Side-chain swaps in a minibinder against a cytochrome P460 domain-containing protein

The target was a cytochrome P460 domain-containing protein from Pseudomonadota.

Target sequence: MGRLIIALAAFGLMGADAPAPIPDFPDGYRDWRHVSTGLIGPHAPAYAANGGFHHIYANPAALRGYKAGRFPDGAVLVYDLFEAVDRGGDVTAQGPRRHVDVMVKDSRRFARTGGWGYAEFAAGERAPRPGMAAACHACHERVQARDYVFSGLRD

Starting binder: MDETQRKMVDIFFALMELSRNGKYNERYEKLKKELEELVKKSDNPFSRAMRAGRAPPIKGYDFDQ

Modelled complex:
Amino acid sequence: MGRLIIALAAFGLMGADAPAPIPDFPDGYRDWRHVSTGLIGPHAPAYAANGGFHHIYANPAALRGYKAGRFPDGAVLVYDLFEAVDRGGDVTAQGPRRHVDVMVKDSRRFARTGGWGYAEFAAGERAPRPGMAAACHACHERVQARDYVFSGLRD
Amino acid sequence: MDETQRKMVDIFFALMELSRNGKYNERYEKLKKELEELVKKSDNPFSRAMRAGRAPPIKGYDFDQ
Repeated sequence: MGRLIIALAAFGLMGADAPAPIPDFPDGYRDWRHVSTGLIGPHAPAYAANGGFHHIYANPAALRGYKAGRFPDGAVLVYDLFEAVDRGGDVTAQGPRRHVDVMVKDSRRFARTGGWGYAEFAAGERAPRPGMAAACHACHERVQARDYVFSGLRD
Repeated sequence: MDETQRKMVDIFFALMELSRNGKYNERYEKLKKELEELVKKSDNPFSRAMRAGRAPPIKGYDFDQ
């Protein structure tokens, strides 16, 4: 017991070169609360990364976070992005999925990025795209006063 | 602390604000070109994500601000 605890505690701190922790794929997220949807069109500055129809889902802890203005540990937000397909006649429909983005609140695990872990999963993939956390956080830092979350509950 | 990355993020949000208000004017085009140049010549997390077509990773931005 004591020898193992001491050795394991010594390995709890990683060096400056350690890769950023990455959240797991959010299995079952489509059963969570649907928060909002939006359409980002081709003239938007965010189109290349986020163009199309997106759906935001929140697990129960994240829903409490929206209501409180601060997200508790265990909160998960999902941004489920689909291509937008022109059907003619002023009808735009949801097309194939582009990617799934996730934010997970864990103030110890993700201390380096404000308590939030960030990941992006290509459509059909469970392995996250590498190297996303710092870029995501750089933008989300602008809303630190809202606990790094841009979205809000919409009725 | 990457001053260049912060500047790139600032330019991106300025473009988003102009876009939100329908202002695809001379200032928009100037900022867009400036951002494109910074992306080409910089090596930081934001510029790498932009070159990969994965940035800016802004989730749930409220365009009604």

All structures, and all judgments of whether binding rose, fell or held, were computed rather than measured.

Trial 1 swapped in L15D/Y28I/D62E, and the binder was predicted to be far looser than the start, which remained the working design. Binder L15 and Y28 had rested against target P45, and D62 had formed a salt bridge with target R154. The variant could not be placed reliably, but a carboxylate beside a nonpolar proline ring was a plausible liability.

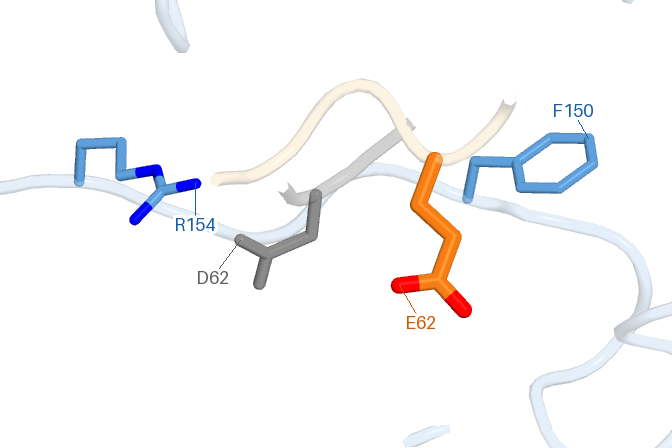
D62E near target F150 and R154, with the old side chain gray, the new one orange and target residues blue. Each close-up shows one of several predicted models, with close polar atoms joined by dashes; the text goes by what most predictions agree on, which may be fewer bonds.

With Y24S/K59Q/D62T introduced in trial 2, binding was expected to stay about the same, and the swaps were not kept. The binder lost its contact with target H43 and its salt bridges to target D101 and R154. However, Q59 lay against target Y79 and M103, and binder Q65 gained hydrogen bonds to target R146 and the F150 backbone, perhaps offsetting the losses.

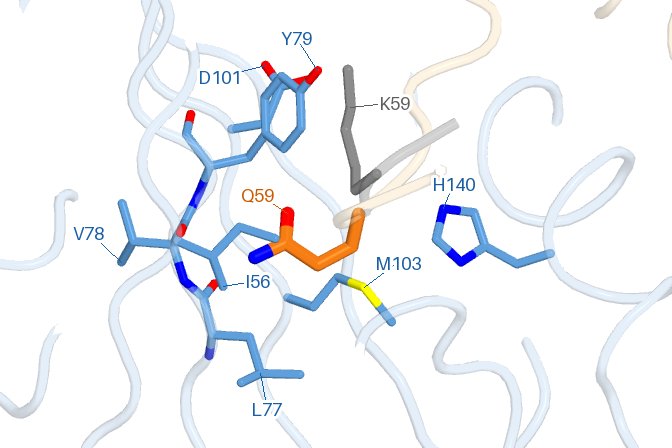
K59Q among target residues including Y79, D101, M103 and H140.

In trial 3, K59M/D62E/D64Y appeared beneficial to predicted binding, and the variant became the working design. M59 gave up the lysine's salt bridge to target D101 but extended its packing to target L77, V78, V102 and M103, a greasy strand surface suited to methionine. E62 traded target R154 for a hydrogen bond to target H54. Where D64 had only grazed target R154, Y64 lay against target V143, R146 and F150. Broader packing probably helped, though no single swap could be credited.

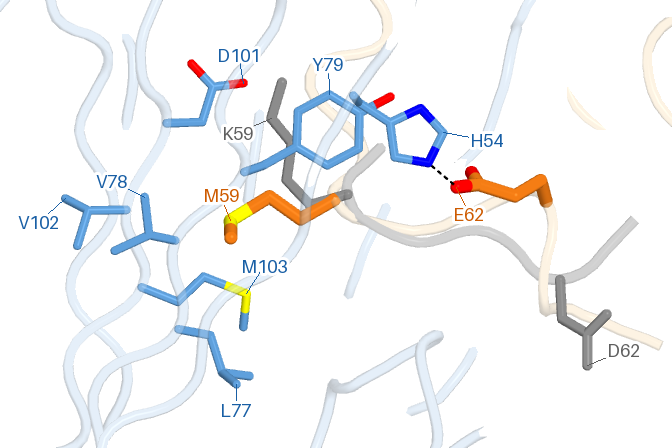
K59M/D62E with target H54, L77, V78, Y79, D101, V102 and M103.

In the D10E/A55F/P56D variant of trial 4, modelled binding was far weaker than in the working design. D10 had paired with target R142, while A55 and P56 had skimmed the surface around target A49. No dependable pose emerged. A longer acid, a bulky ring or the loss of proline's stiffness could each have disturbed the fit.

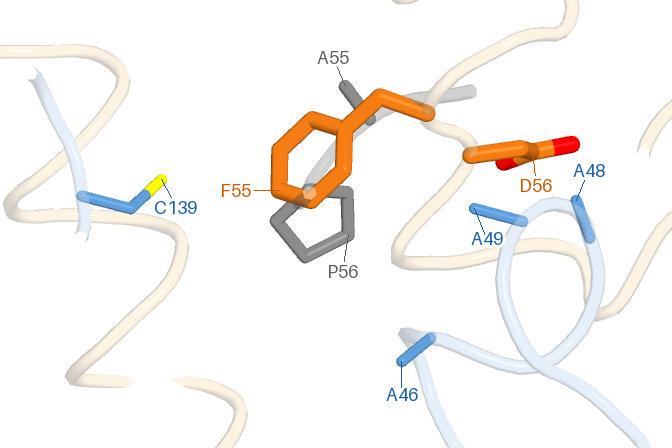
P56D/A55F laid onto the earlier design's pose, with target A46, A48, A49 and C139.

Trial 5, F13V/S19M/P45E, was flagged as probably far looser than the working design, with no convincing placement. F13 had spanned target C139, R142 and F150, a reach valine would struggle to match. S19 had touched target P45, and the binder's own P45 had sat on target A134 and A135, which offer a glutamate no charge partner.

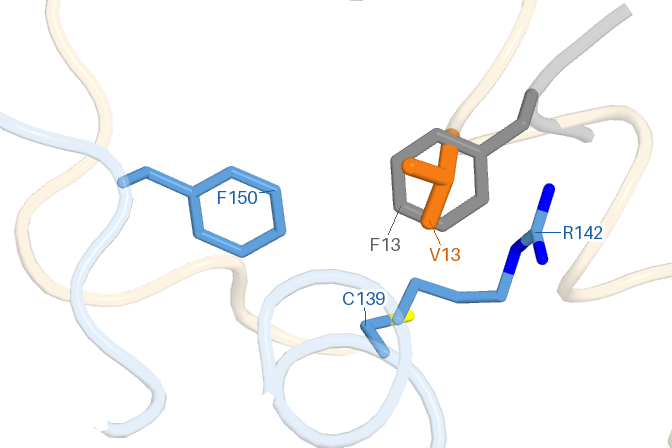
F13V with target C139, R142 and F150.

When trial 6 introduced F13E/M16V/G60K, binding was predicted to weaken sharply, and the pose was again uncertain. An acid replaced the ring that had met target F150, and a shorter side chain replaced the methionine on target P45. G60 had lain close to target I56, Y79, F150 and S151, where there may have been little room for lysine.

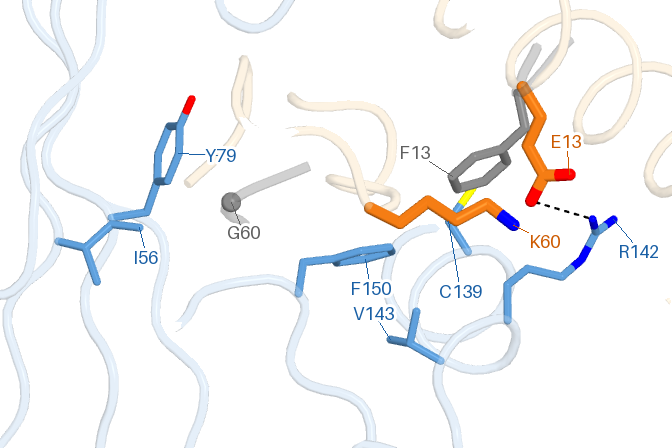
F13E/G60K with target I56, Y79, C139, R142, V143 and F150.

F13Y/R54Q/M59Q, in trial 7, appeared highly detrimental to computed binding. R54 had formed a salt bridge with target E120, despite the like charge of target R129 nearby, and M59 had covered the nonpolar strand surface. Without a trustworthy pose, I could not separate those changes from the hydroxyl added at binder position 13, particularly as trial 2 had tolerated Q59 in place of lysine.

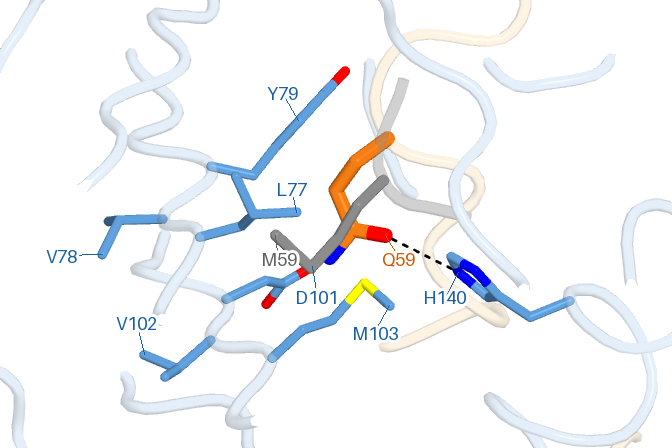
M59Q among target residues including L77, Y79, M103 and H140.

The I58A/Y61R/E62Y variant of trial 8 was predicted to hold the target far more weakly than the working design did. I58 had touched target C139 and F150, Y61 target F150, and E62 target H54. None of the replacements kept a lasting contact, the binder shifted, and M59 came away from target L77 and V78. This loop seemed to help seat the whole binder.

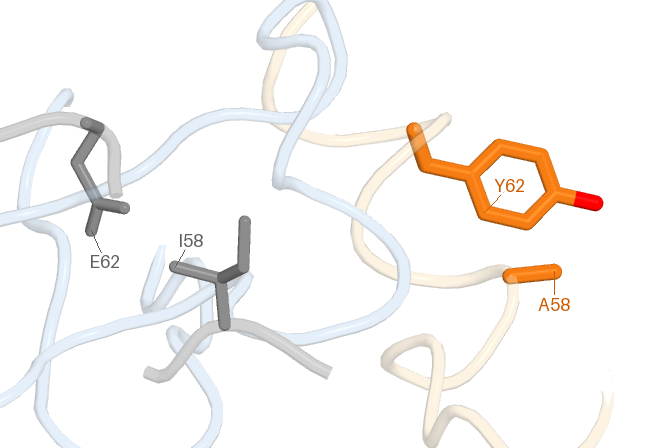
E62Y/I58A with the old binder laid onto the new pose and no target residue near enough to draw.

Trial 9, M16E/I58M/Y61M, came out looser than the working design in the prediction. Both methionines kept their predecessors' partners, and E16 stayed on target P45 while adding a hydrogen bond to the target A46 backbone. Apart from binder R54 losing its salt bridge to target E120, the contacts offered little explanation.

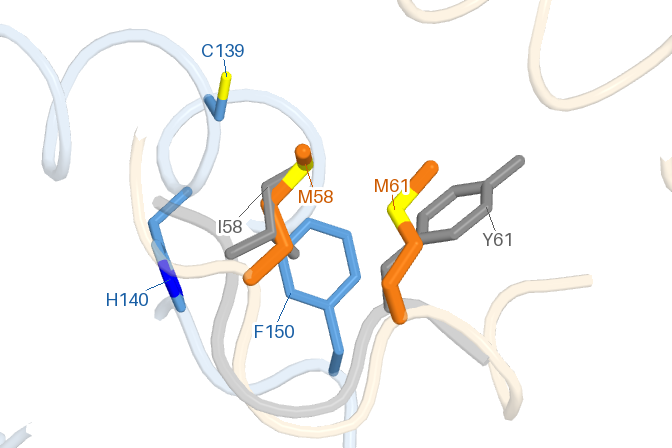
I58M/Y61M with target C139, H140 and F150.

With V9Y/S19M/F46L introduced in trial 10, binding was expected to fall steeply. V9 had fitted against target A138 and C139, F46 against target C139, and S19 against target P45. The variant found no reliable pose, so crowding by the larger residues and loss of the phenyl ring remained only possible causes.

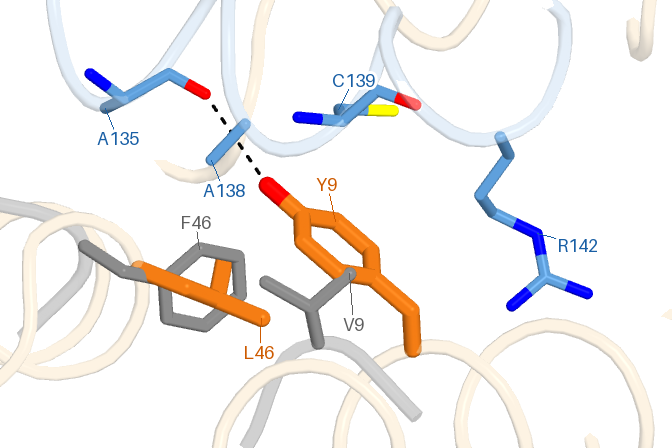
V9Y/F46L with target A135, A138, C139 and R142.

In trial 11, F12I/G53I/A55M appeared very damaging to predicted binding. F12 had covered target P45 and A46, whereas I12 merely brushed target C139. I53 gained packing with target R129 and M132, and M55 with target C139, but binder P45 left target A134 and A135, and the bridge from R54 to target E120 broke. The new contacts apparently did not repay those lost.

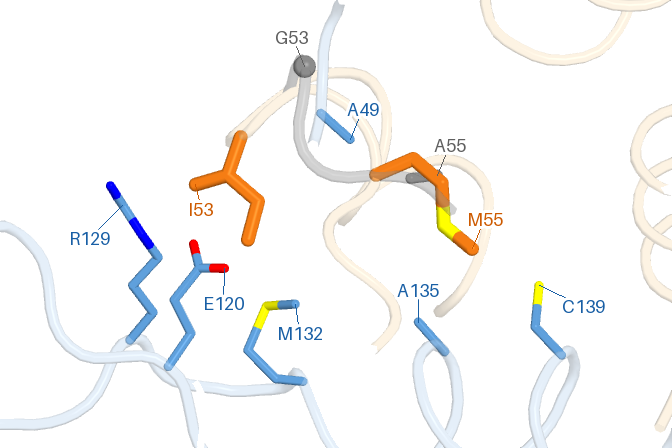
G53I/A55M among target residues including A49, R129, M132 and C139.

In the F46I/M59D/E62Y variant of trial 12, computed binding was weaker than in the working design. Binder residue 46 moved from target C139 to A135 and A138, and residue 62 exchanged its hydrogen bond with target H54 for contact with target S151. D59 only grazed target Y79, as might be expected of a short acid facing nonpolar side chains and target D101.

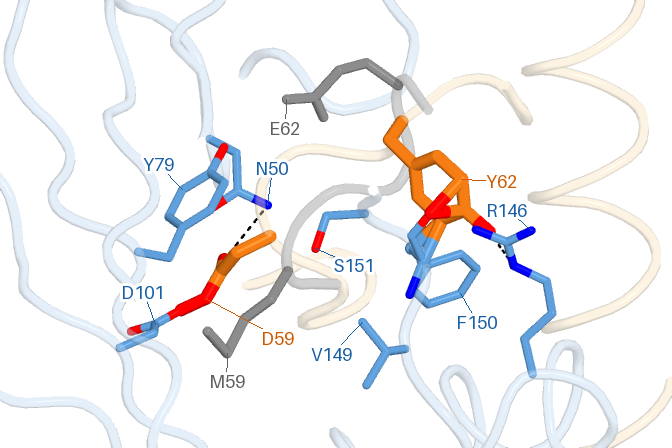
M59D/E62Y among target residues including Y79, D101, F150 and S151.

Trial 13, M16I/P57M/I58P, was predicted to be about level with the working design and was not kept. I16 preserved the contact with target P45. P57 had rested on target A135 and C136, and I58 on target C139 and F150, while their replacements made only glancing contacts around target N50, H140 and F150. Why the thinner packing cost so little was unclear.

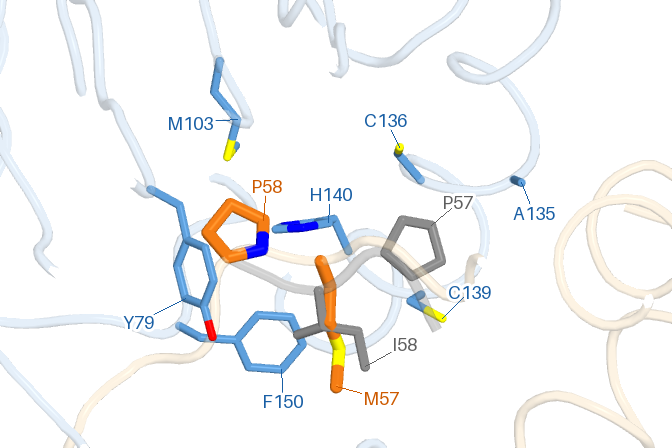
P57M/I58P among target residues including A135, C136, C139, H140 and F150.

When trial 14 introduced P57M/I58P/F63D, binding was predicted to improve, and this became the working design. M57 left the proline's old partners for target I40, A46 and N50, and P58 settled against target C139, H140 and F150. Where F63 had leaned on target S36, D63 hydrogen-bonded to it and formed a salt bridge with target R154. The contrast with trial 13 suggested a role for D63, but the variants also differed at binder position 16.

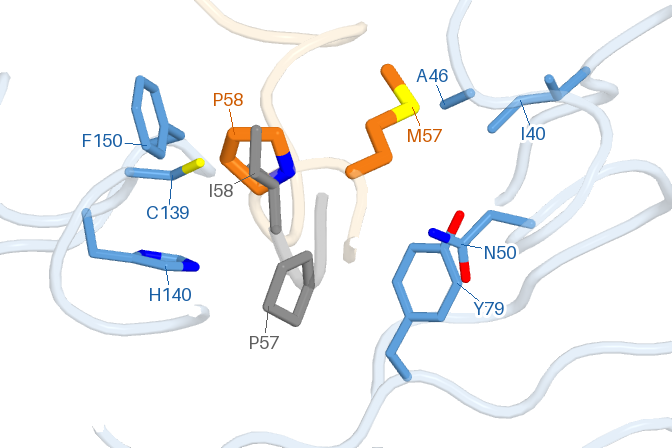
P57M/I58P with the old binder laid onto the new pose, near target residues including I40, A46, N50, C139 and F150.

Q5E/F12Y/M16L, in trial 15, appeared favorable for modelled binding and was carried into the working design. E5, like the glutamine, hardly reached target A138. Y12 and L16 both stayed on target P45, though residue 12 lost target A46. Elsewhere, R54 gained target A49, the A55 backbone hydrogen-bonded to target N50, and M59 reached target I56, while other contacts lapsed, including L15 with target P45. A subtle reseating may have helped, since the swapped residues' own contacts did not explain the gain.

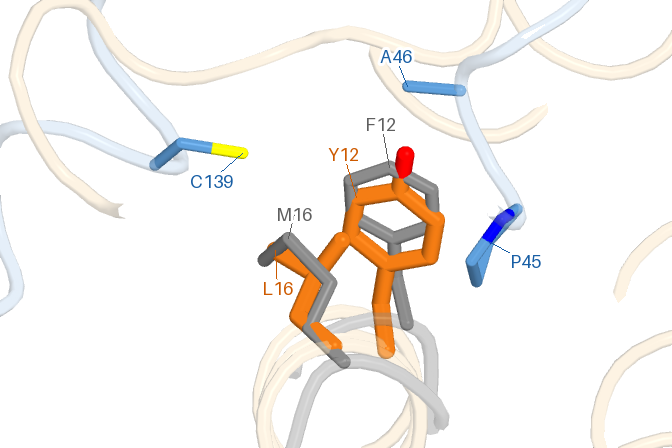
F12Y/M16L with target P45, A46 and C139.

In the M1D/E5M/M57A variant of trial 16, predicted binding was weaker than in the working design. M1 had lain on target A138 and E141, but D1 found no stable partner, and residue 5 remained peripheral. A57 kept target N50 but lost target I40 and A46, and binder P58 came off target C139. Lost methionine packing at either site could have accounted for the decline.

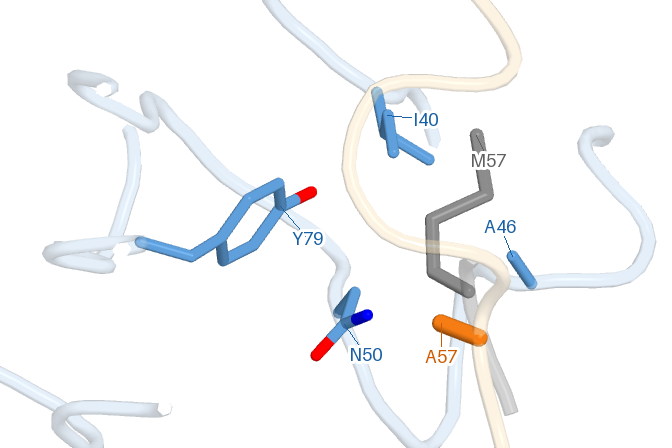
M57A with target I40, A46, N50 and Y79.

The best design came from trial 15. It carried Q5E/F12Y/M16L/P57M/I58P/K59M/D62E/F63D/D64Y and was predicted to bind far better than the start.

Final binder: MDETERKMVDIYFALLELSRNGKYNERYEKLKKELEELVKKSDNPFSRAMRAGRAPMPMGYEDYQ

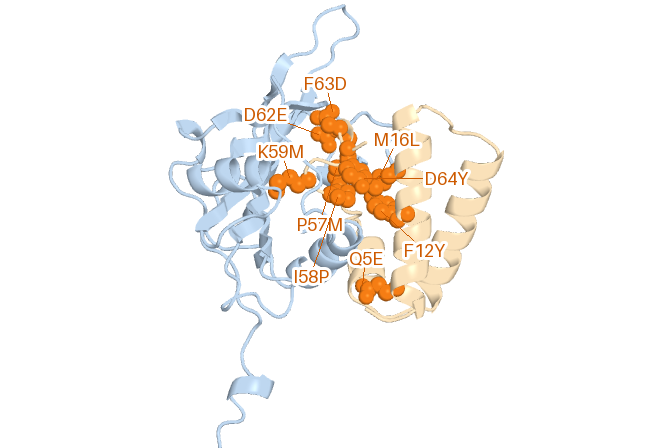
The whole final complex, with the target pale blue, the binder pale orange and side chains that differ from the start as orange spheres.

Since the swaps always came in groups, preferences at single positions remained inferences. The predictions favored a binder whose C-terminal loop packed broadly: methionine at 57 against target I40 and A46, methionine at 59 on the strands around target L77 and M103, and proline or isoleucine at 58 with tyrosines at 61 and 64 around target F150. They favored glutamate at binder 62 for target H54, aspartates at 10 and 63 for target R142 and R154, and arginine at 54 for target E120.

On the binder's helices, the predictions favored keeping F13 and F46 against target C139, a compact V9 against target A138, and aromatic or nonpolar side chains at 12, 16 and 28, with a small S19, around target P45. They went against variants that replaced F13, enlarged binder positions 9, 19, 53, 55 or 60, put acids at 15, 16 or 59, or stripped the loop of its packing on target F150.